# Minibinder variants against a 3-hydroxyacyl-[acyl-carrier-protein] dehydratase

The target was 3-hydroxyacyl-[acyl-carrier-protein] dehydratase from Bacteroidota, an enzyme of fatty acid synthesis.

Target sequence: MNPLLNNYQIQQLLPHRYPIQLVDQVIEFEENKEIIALKAIGIGEPALRGHFPNFPIMPGVLLVEALGQTCALLLELTRRQWKVGDDFNVSDEQSLGVLGGVKVKMLKPVLPGTLVKLKATLDWSKGPASSLNVVAYDAINEKKIFVRGSILVAMAPKSSLSS

Starting binder, 72 residues: MDLDEYAIQALELKFRVANALFNDRDVEEARAAIDAFESFLDNNEGDKDSEEDLRNVLSIYREMLEALEASQ

A model of the two together, with the target as the first chain:
Amino acid sequence: MNPLLNNYQIQQLLPHRYPIQLVDQVIEFEENKEIIALKAIGIGEPALRGHFPNFPIMPGVLLVEALGQTCALLLELTRRQWKVGDDFNVSDEQSLGVLGGVKVKMLKPVLPGTLVKLKATLDWSKGPASSLNVVAYDAINEKKIFVRGSILVAMAPKSSLSS
Amino acid sequence: MDLDEYAIQALELKFRVANALFNDRDVEEARAAIDAFESFLDNNEGDKDSEEDLRNVLSIYREMLEALEASQ
Repeated sequence: MNPLLNNYQIQQLLPHRYPIQLVDQVIEFEENKEIIALKAIGIGEPALRGHFPNFPIMPGVLLVEALGQTCALLLELTRRQWKVGDDFNVSDEQSLGVLGGVKVKMLKPVLPGTLVKLKATLDWSKGPASSLNVVAYDAINEKKIFVRGSILVAMAPKSSLSS
Repeated sequence: MDLDEYAIQALELKFRVANALFNDRDVEEARAAIDAFESFLDNNEGDKDSEEDLRNVLSIYREMLEALEASQ
């Protein structure tokens, strides 16, 4: 299956880079409504080293950040009025997504070998702020929910962030 | 510090700030969390792009702290 957005396209939309770029692909997108992204959890992930010895588990903080980046992708693609199949205009000004409130429940651990779907669904928007419902779940067994909740995101043009 | 350790600790501090500012609306905890976040960034080297992004976020959170203080 070819993704809607690959890694290089995500890098054009968001400023995050290794080791904080946590979304691998986008596979579904509906403007102003929802997005589904992917994160593969390989045994070679550096974040599994020491967390925990003899029982590697993906740190929850990284899953929450991945969900936040997924929210920012939905909002940025919506702001650009991007349609599936459009090219990107690389001269467009990027926006920075700033996490506001994060209210999530960690329901199950994510173990090595898991392909995680990251879903963000727009709940409401008011000015620069948006509230999104988020779910991280197993791509193979979609009833297996790892994280569920809501994230508040404020989007700001990068030009407004200069000191 | 390893870059994976840097990312985990930086994000934990970022989420502590966000929770204090937006969920708890607790000025004293928000100030403490922001100071801890800045101290971490000052005392640890990350990748240049990540550090720049995190410092931009920190700057926004300080402005939000000032607004929260004024509202109370």

The site on the target included a loop around Pro15 to Ile20, a patch from Pro46 to Arg49, a helical stretch from Val61 to Glu65, and strand residues between Leu96 and Lys103. The binder faced it mainly with helices 1 and 3.

All structures and changes in binding were computed, not measured. Each round altered the binder and was compared with the baseline, the best design up to that point.

## Round 1

For serine in place of Asp4, the model expected binding to rise. In helix 1, the aspartate had rested against target Pro46. Serine kept that contact and added a hydrogen bond to the proline's backbone, which a small hydroxyl group was probably better suited to make. Ser4 entered the baseline.

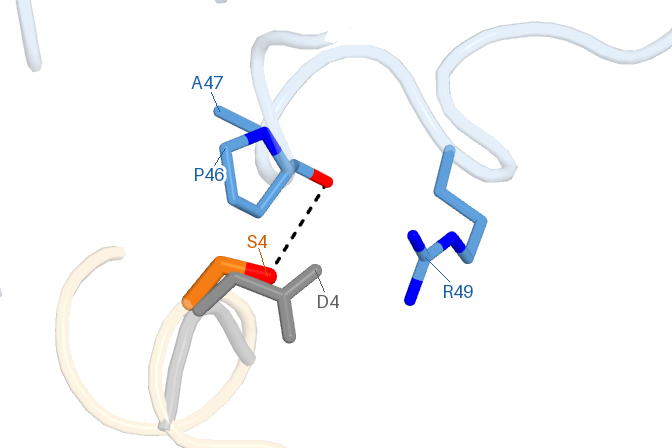
Serine (orange) in place of Asp4 (gray), with target Pro46, Ala47 and Arg49 in blue. Each close-up shows one of several predicted models, with close polar atoms joined by dashes; the description keeps to bonds found in a majority of the models.

## Round 2

The predicted effect of leucine in place of Tyr61 was severely detrimental. From helix 3, tyrosine had lain against target Val98 and hydrogen-bonded to the backbone of target Leu99. The variant could not be placed reliably on the target, suggesting that the ring, its hydroxyl or both anchored this helix to the strand. Tyr61 stayed.

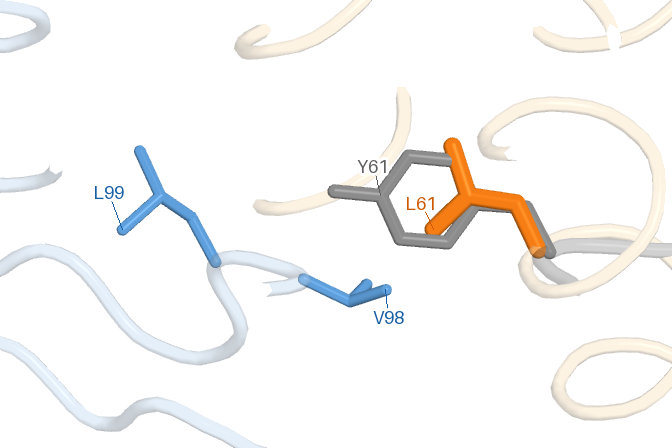
Leucine in place of Tyr61, with target Val98 and Leu99.

## Round 3

The binder received phenylalanine in place of Ala7 and histidine in place of Leu11. What followed was impaired predicted binding. In helix 1, position 7 kept target Pro19 and added Leu62, while position 11 kept target Glu65 and added Ile20 and Leu62. Nearby contacts shifted, with binder Leu3 losing target Tyr18 and binder Ile8 losing target Val61. The rings may have displaced the helix, though neither could be blamed alone. Both were dropped.

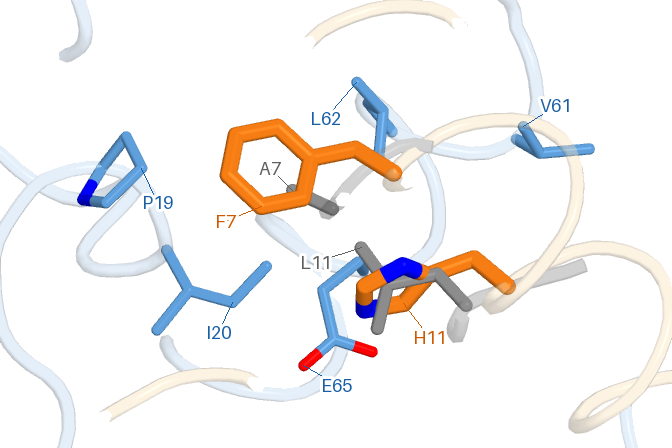
Phenylalanine in place of Ala7 and histidine in place of Leu11, with target Pro19, Ile20, Leu62 and Glu65.

## Round 4

What tryptophan in place of Leu11 produced was far weaker predicted binding. Leucine had sat against target Glu65, whereas the variant had no dependable bound arrangement. The large indole probably did not fit beside the target helix. Leu11 was retained.

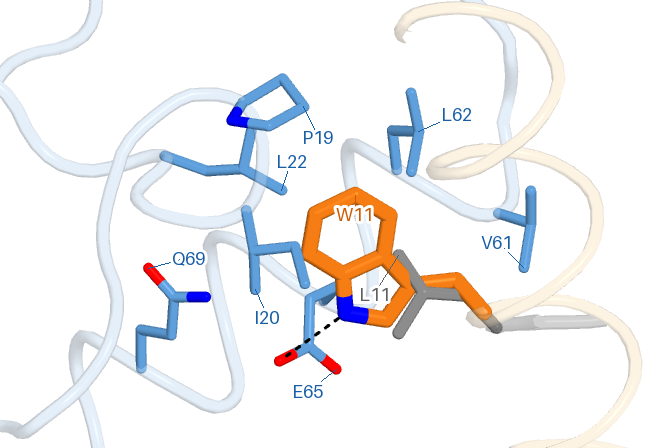
Tryptophan in place of Leu11, with target Ile20, Leu62 and Glu65.

## Round 5

For valine in place of Asp53, the model expected binding to rise sharply. The helix 3 aspartate had contacted target Pro15, and valine extended this to His16 and Ile20. Binder Leu11 also gained target Ile20 and binder Phe15 gained target Val102, although binder Ile8 lost target Val61. A nonpolar side chain likely suited this largely hydrophobic patch and avoided the cost of stripping water from a carboxylate. Val53 joined the baseline.

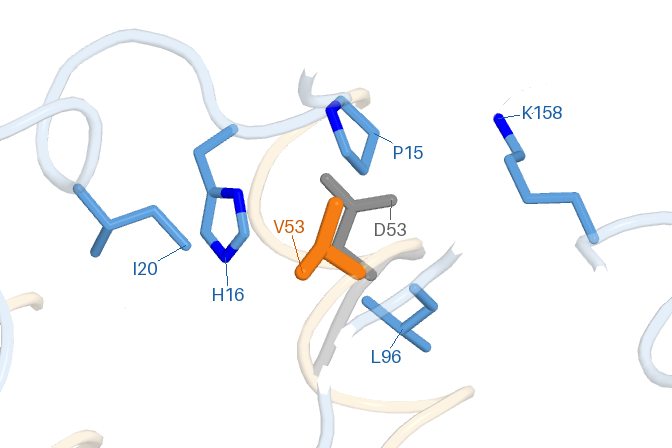
Valine in place of Asp53, with target Pro15, His16 and Ile20.

## Round 6

The effect of alanine in place of Ile8 on computed binding was strongly detrimental. Isoleucine had reached from helix 1 to target Pro59 and Leu62, while alanine only grazed target Val61 and Leu62. Its methyl group presumably left a hydrophobic space unfilled. Ile8 stayed.

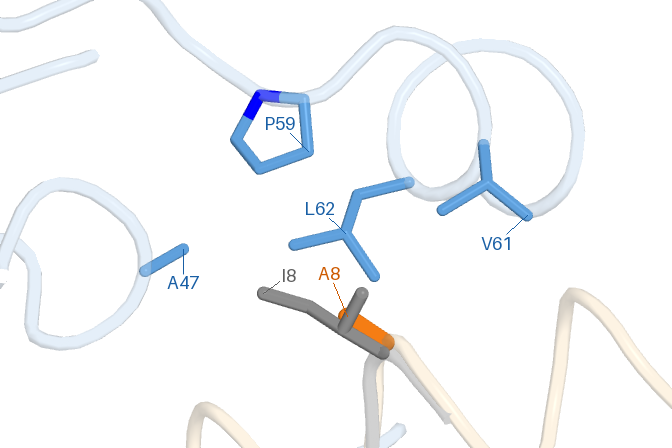
Alanine in place of Ile8, with target Pro59, Val61 and Leu62.

## Round 7

The binder took tyrosine in place of Leu11 and phenylalanine in place of Asp49. A large predicted impairment followed. Tyrosine kept target Ile20 and Glu65, added Leu62 and hydrogen-bonded to the Ile20 backbone. In helix 3, phenylalanine still met target Arg17, but without a complementary charge. Binder Ala7 lost target Pro19, and binder Ser50 lost its hydrogen bond to the target Arg17 backbone. Crowding at position 11 would fit rounds 3 and 4, but either replacement could have contributed. Neither was kept.

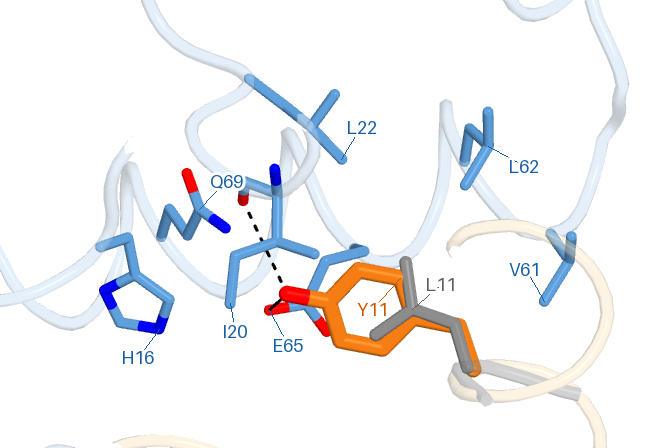
Tyrosine in place of Leu11, with target Ile20, Leu62 and Glu65.

## Round 8

Phenylalanine in place of Met64 produced essentially unaltered binding in the model. Neither side chain made lasting contact with the target from this part of helix 3, which probably explained the indifference. The baseline stood.

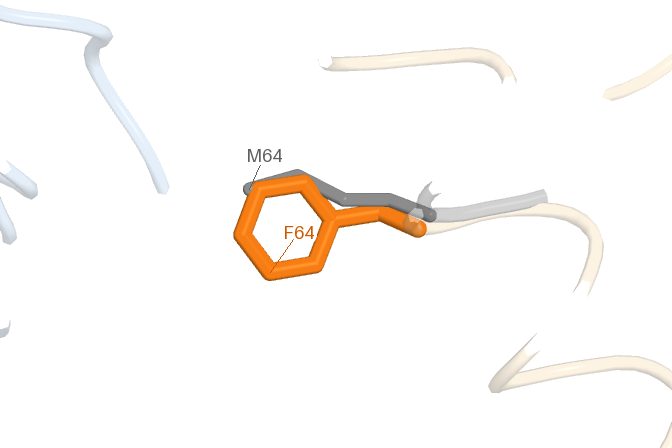
Phenylalanine in place of Met64, with no target residue near enough to draw.

## Round 9

For isoleucine in place of Phe22, the model expected binding to fall. Both helix 1 side chains lay on target Gly100 and Gly101, so the contacts alone did not explain the loss. Glycines leave a strand's backbone exposed, and a flat ring may cover it better than a branched chain. Phe22 was retained.

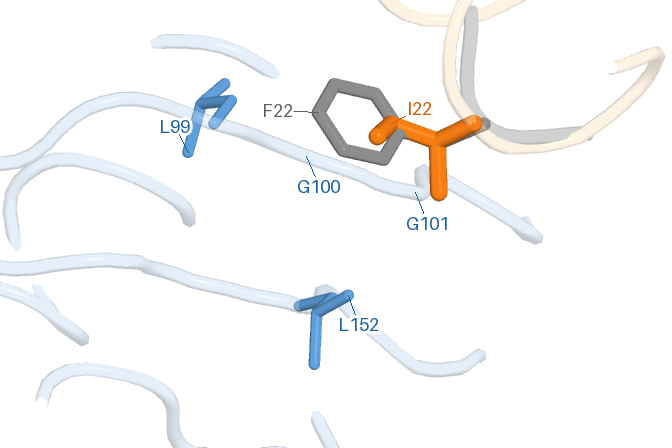
Isoleucine in place of Phe22, with target Gly100 and Gly101.

## Round 10

The predicted effect of tyrosine in place of Phe22 was highly detrimental. Phenylalanine had covered target Gly100 and Gly101, but with one added hydroxyl the binder's placement became uncertain. A ring alone was evidently insufficient, and the hydroxyl may have lacked room or a hydrogen-bond partner. The replacement was dropped.

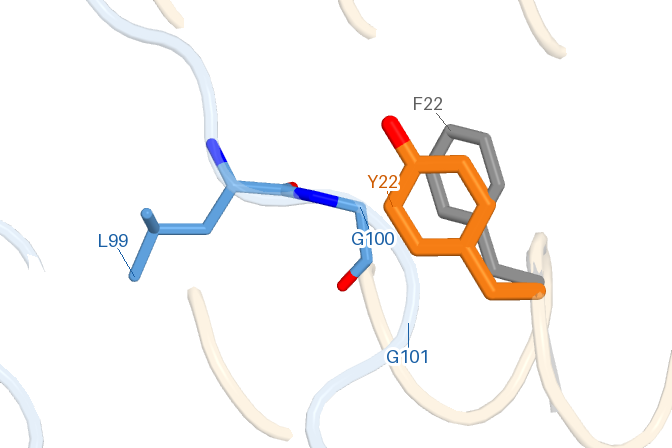
Tyrosine in place of Phe22, laid onto the earlier design's pose, with target Leu99, Gly100 and Gly101.

## Round 11

The binder was given leucine in place of Ala18 and methionine in place of Phe22. What followed was a steep loss of modelled binding. In helix 1, alanine had skimmed target Leu99 and Gly100, and leucine pressed on both and on Gly101. Methionine only brushed target Gly100. Binder Asn23 lost its hydrogen bond to target Val102 and its contact with Lys103, and binder Leu11 lost target Ile20. Added bulk, the missing ring or both may have unseated the helix. Neither replacement was kept.

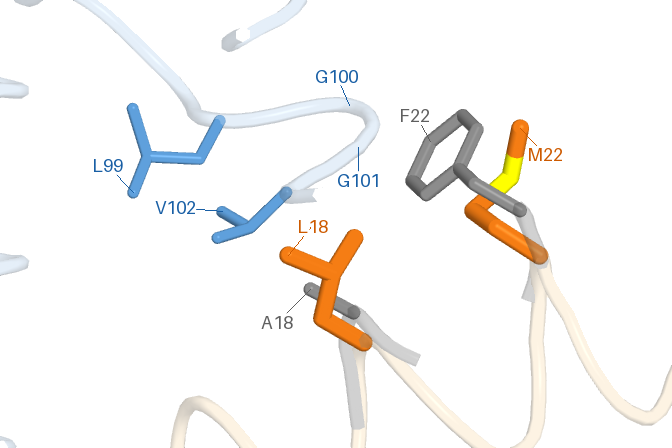
Leucine in place of Ala18 and methionine in place of Phe22, with target Leu99 through Val102.

## Round 12

What tryptophan in place of Tyr6 and serine in place of Asp47 produced was tighter predicted binding. Both original residues had made only glancing contact with the target loop. Tryptophan, in helix 1, settled against target Pro19, while serine, in a binder loop, hydrogen-bonded to the backbone of target Tyr18. Aromatic faces pair well with proline and hydroxyls with backbone, so either could have helped. Both entered the baseline.

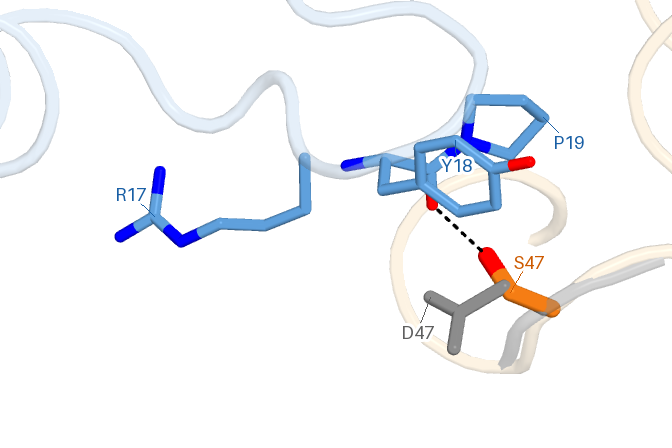
Serine in place of Asp47, with target Arg17, Tyr18 and Pro19.

## Round 13

For methionine in place of Leu3, the model expected binding to hold. At the start of helix 1, both contacted target Tyr18 and Pro19, apparently offering similar hydrophobic cover. Leu3 stayed.

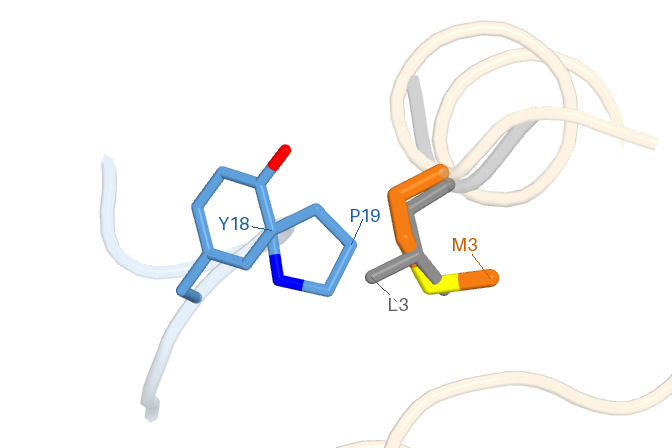
Methionine in place of Leu3, with target Tyr18 and Pro19.

## Round 14

The computed effect of arginine in place of Asn56 was neutral. This helix 3 position traded target Leu161 for Leu96, perhaps an even exchange. Binder Ser4 gained target Ala47 and binder Phe22 gained target Leu152, without evident benefit. The baseline was unchanged.

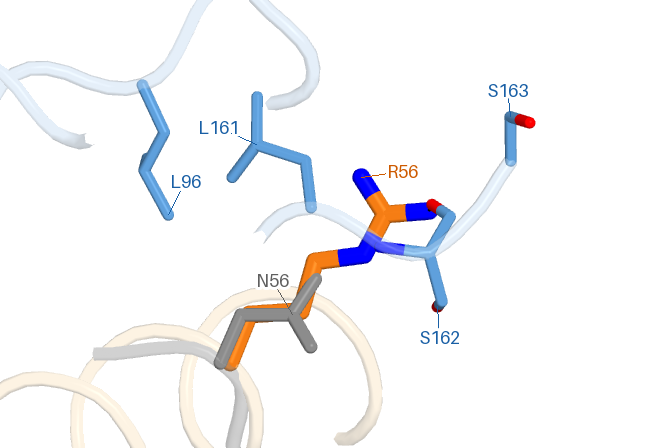
Arginine in place of Asn56, with target Leu96 and Leu161.

## Round 15

The binder received leucine in place of Glu63. No net effect on predicted binding followed. Neither residue engaged the target consistently from helix 3, so the added hydrophobic surface presumably found no partner. Glu63 was retained.

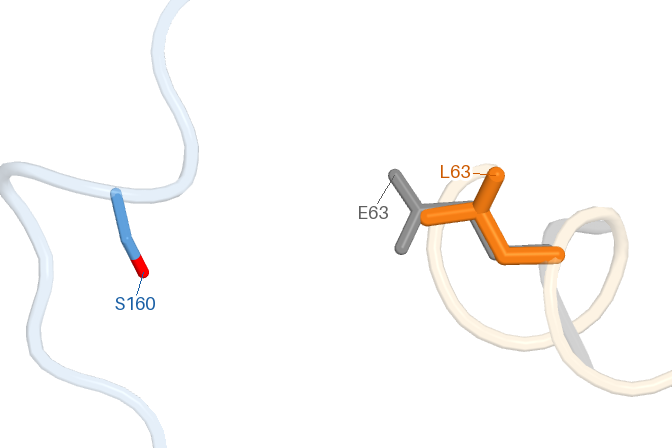
Leucine in place of Glu63, with target Ser160.

## Round 16

Glutamate in place of Asp2 and phenylalanine in place of Glu12 left modelled binding about the same. In the binder's opening loop, glutamate preserved the salt bridge to target Arg49. In helix 1, phenylalanine made only faint contact with target Val61, where Glu12 had rested. Neither seemed to add anything, though their effects were not separated, and neither was carried forward.

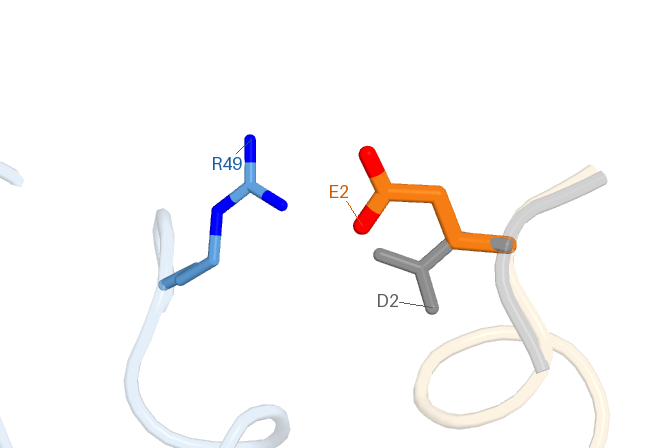
Glutamate in place of Asp2, with target Arg49.

## Round 17

For phenylalanine in place of Asn56, the model expected binding to hold. The ring kept target Leu161 and added Leu96, Ala156 and Ser160, but binder Val57 lost target Leu96. As with arginine, contact may have been redistributed more than improved. Asn56 stayed.

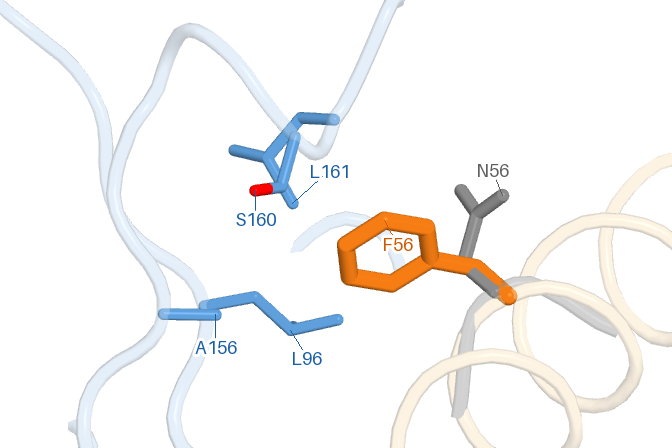
Phenylalanine in place of Asn56, with target Leu96, Ala156, Ser160 and Leu161.

## Round 18

The effect of alanine in place of Asp2 on predicted binding was neutral. The salt bridge to target Arg49 disappeared, and binder Leu11 lost target Ile20. Salt bridges near a flexible chain end often contribute little because water competes for both charges, which may have applied here. The baseline kept Asp2.

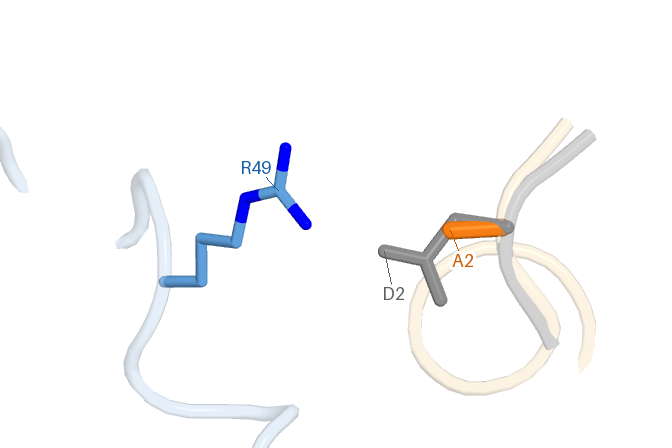
Alanine in place of Asp2, with target Arg49.

## Round 19

The binder took tryptophan in place of Phe15. What followed was impaired binding in the model. From helix 1, phenylalanine had bridged the target's helix (Val61, Val64, Glu65) and strand (Leu99, Val102). Tryptophan reached target Met106 but gave up Glu65 and Leu99, suggesting that the larger ring sat less well between the two. Phe15 was retained.

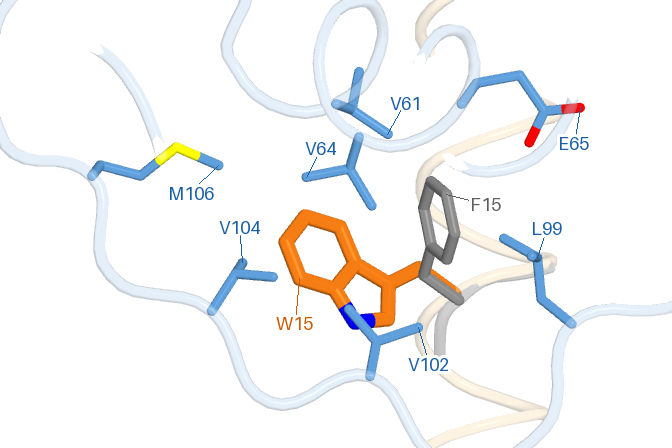
Tryptophan in place of Phe15, with target Val61, Val64, Glu65, Leu99, Val102 and Met106.

## The best design and what the predictions favored

The best design came from round 12 and carried Ser4, Trp6, Ser47 and Val53. Its predicted binding was far better than that of the start, and its interface was modelled with confidence.

Final sequence: MDLSEWAIQALELKFRVANALFNDRDVEEARAAIDAFESFLDNNEGSKDSEEVLRNVLSIYREMLEALEASQ

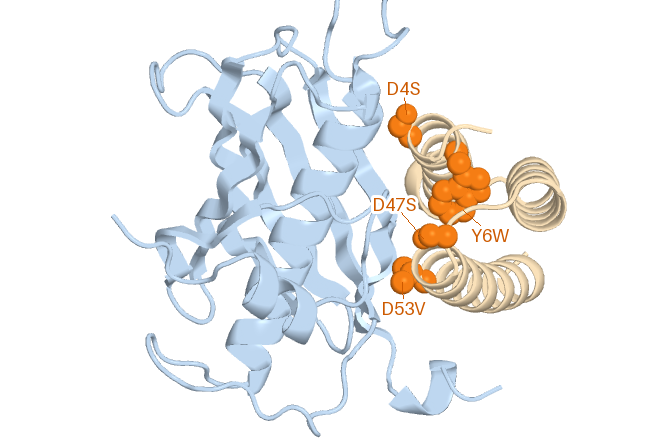
The whole final complex, with the target pale blue, the binder pale orange and side chains that differ from the start as orange spheres.

The predictions favored closely sized hydrophobic side chains on binder helix 1: Ile8 and Leu11 against the target helix, Phe15 between helix and strand, and Phe22 over the strand's glycines. On helix 3, they favored Tyr61, which combined packing with a hydrogen bond to target backbone, and nonpolar valine over aspartate at position 53. Serines able to bond to target backbone suited binder positions 4 and 47, although Ser47 was assessed only together with Trp6. The replacements tried at binder positions 2, 3, 12, 56, 63 and 64 made little difference.

The predictions argued against shrinking binder Ile8, putting a bulky ring at position 11, enlarging Phe15, exchanging Tyr61 for leucine, or altering Phe22 even by a hydroxyl. At these positions, a side chain's fit appeared to matter more than how much of the target it reached.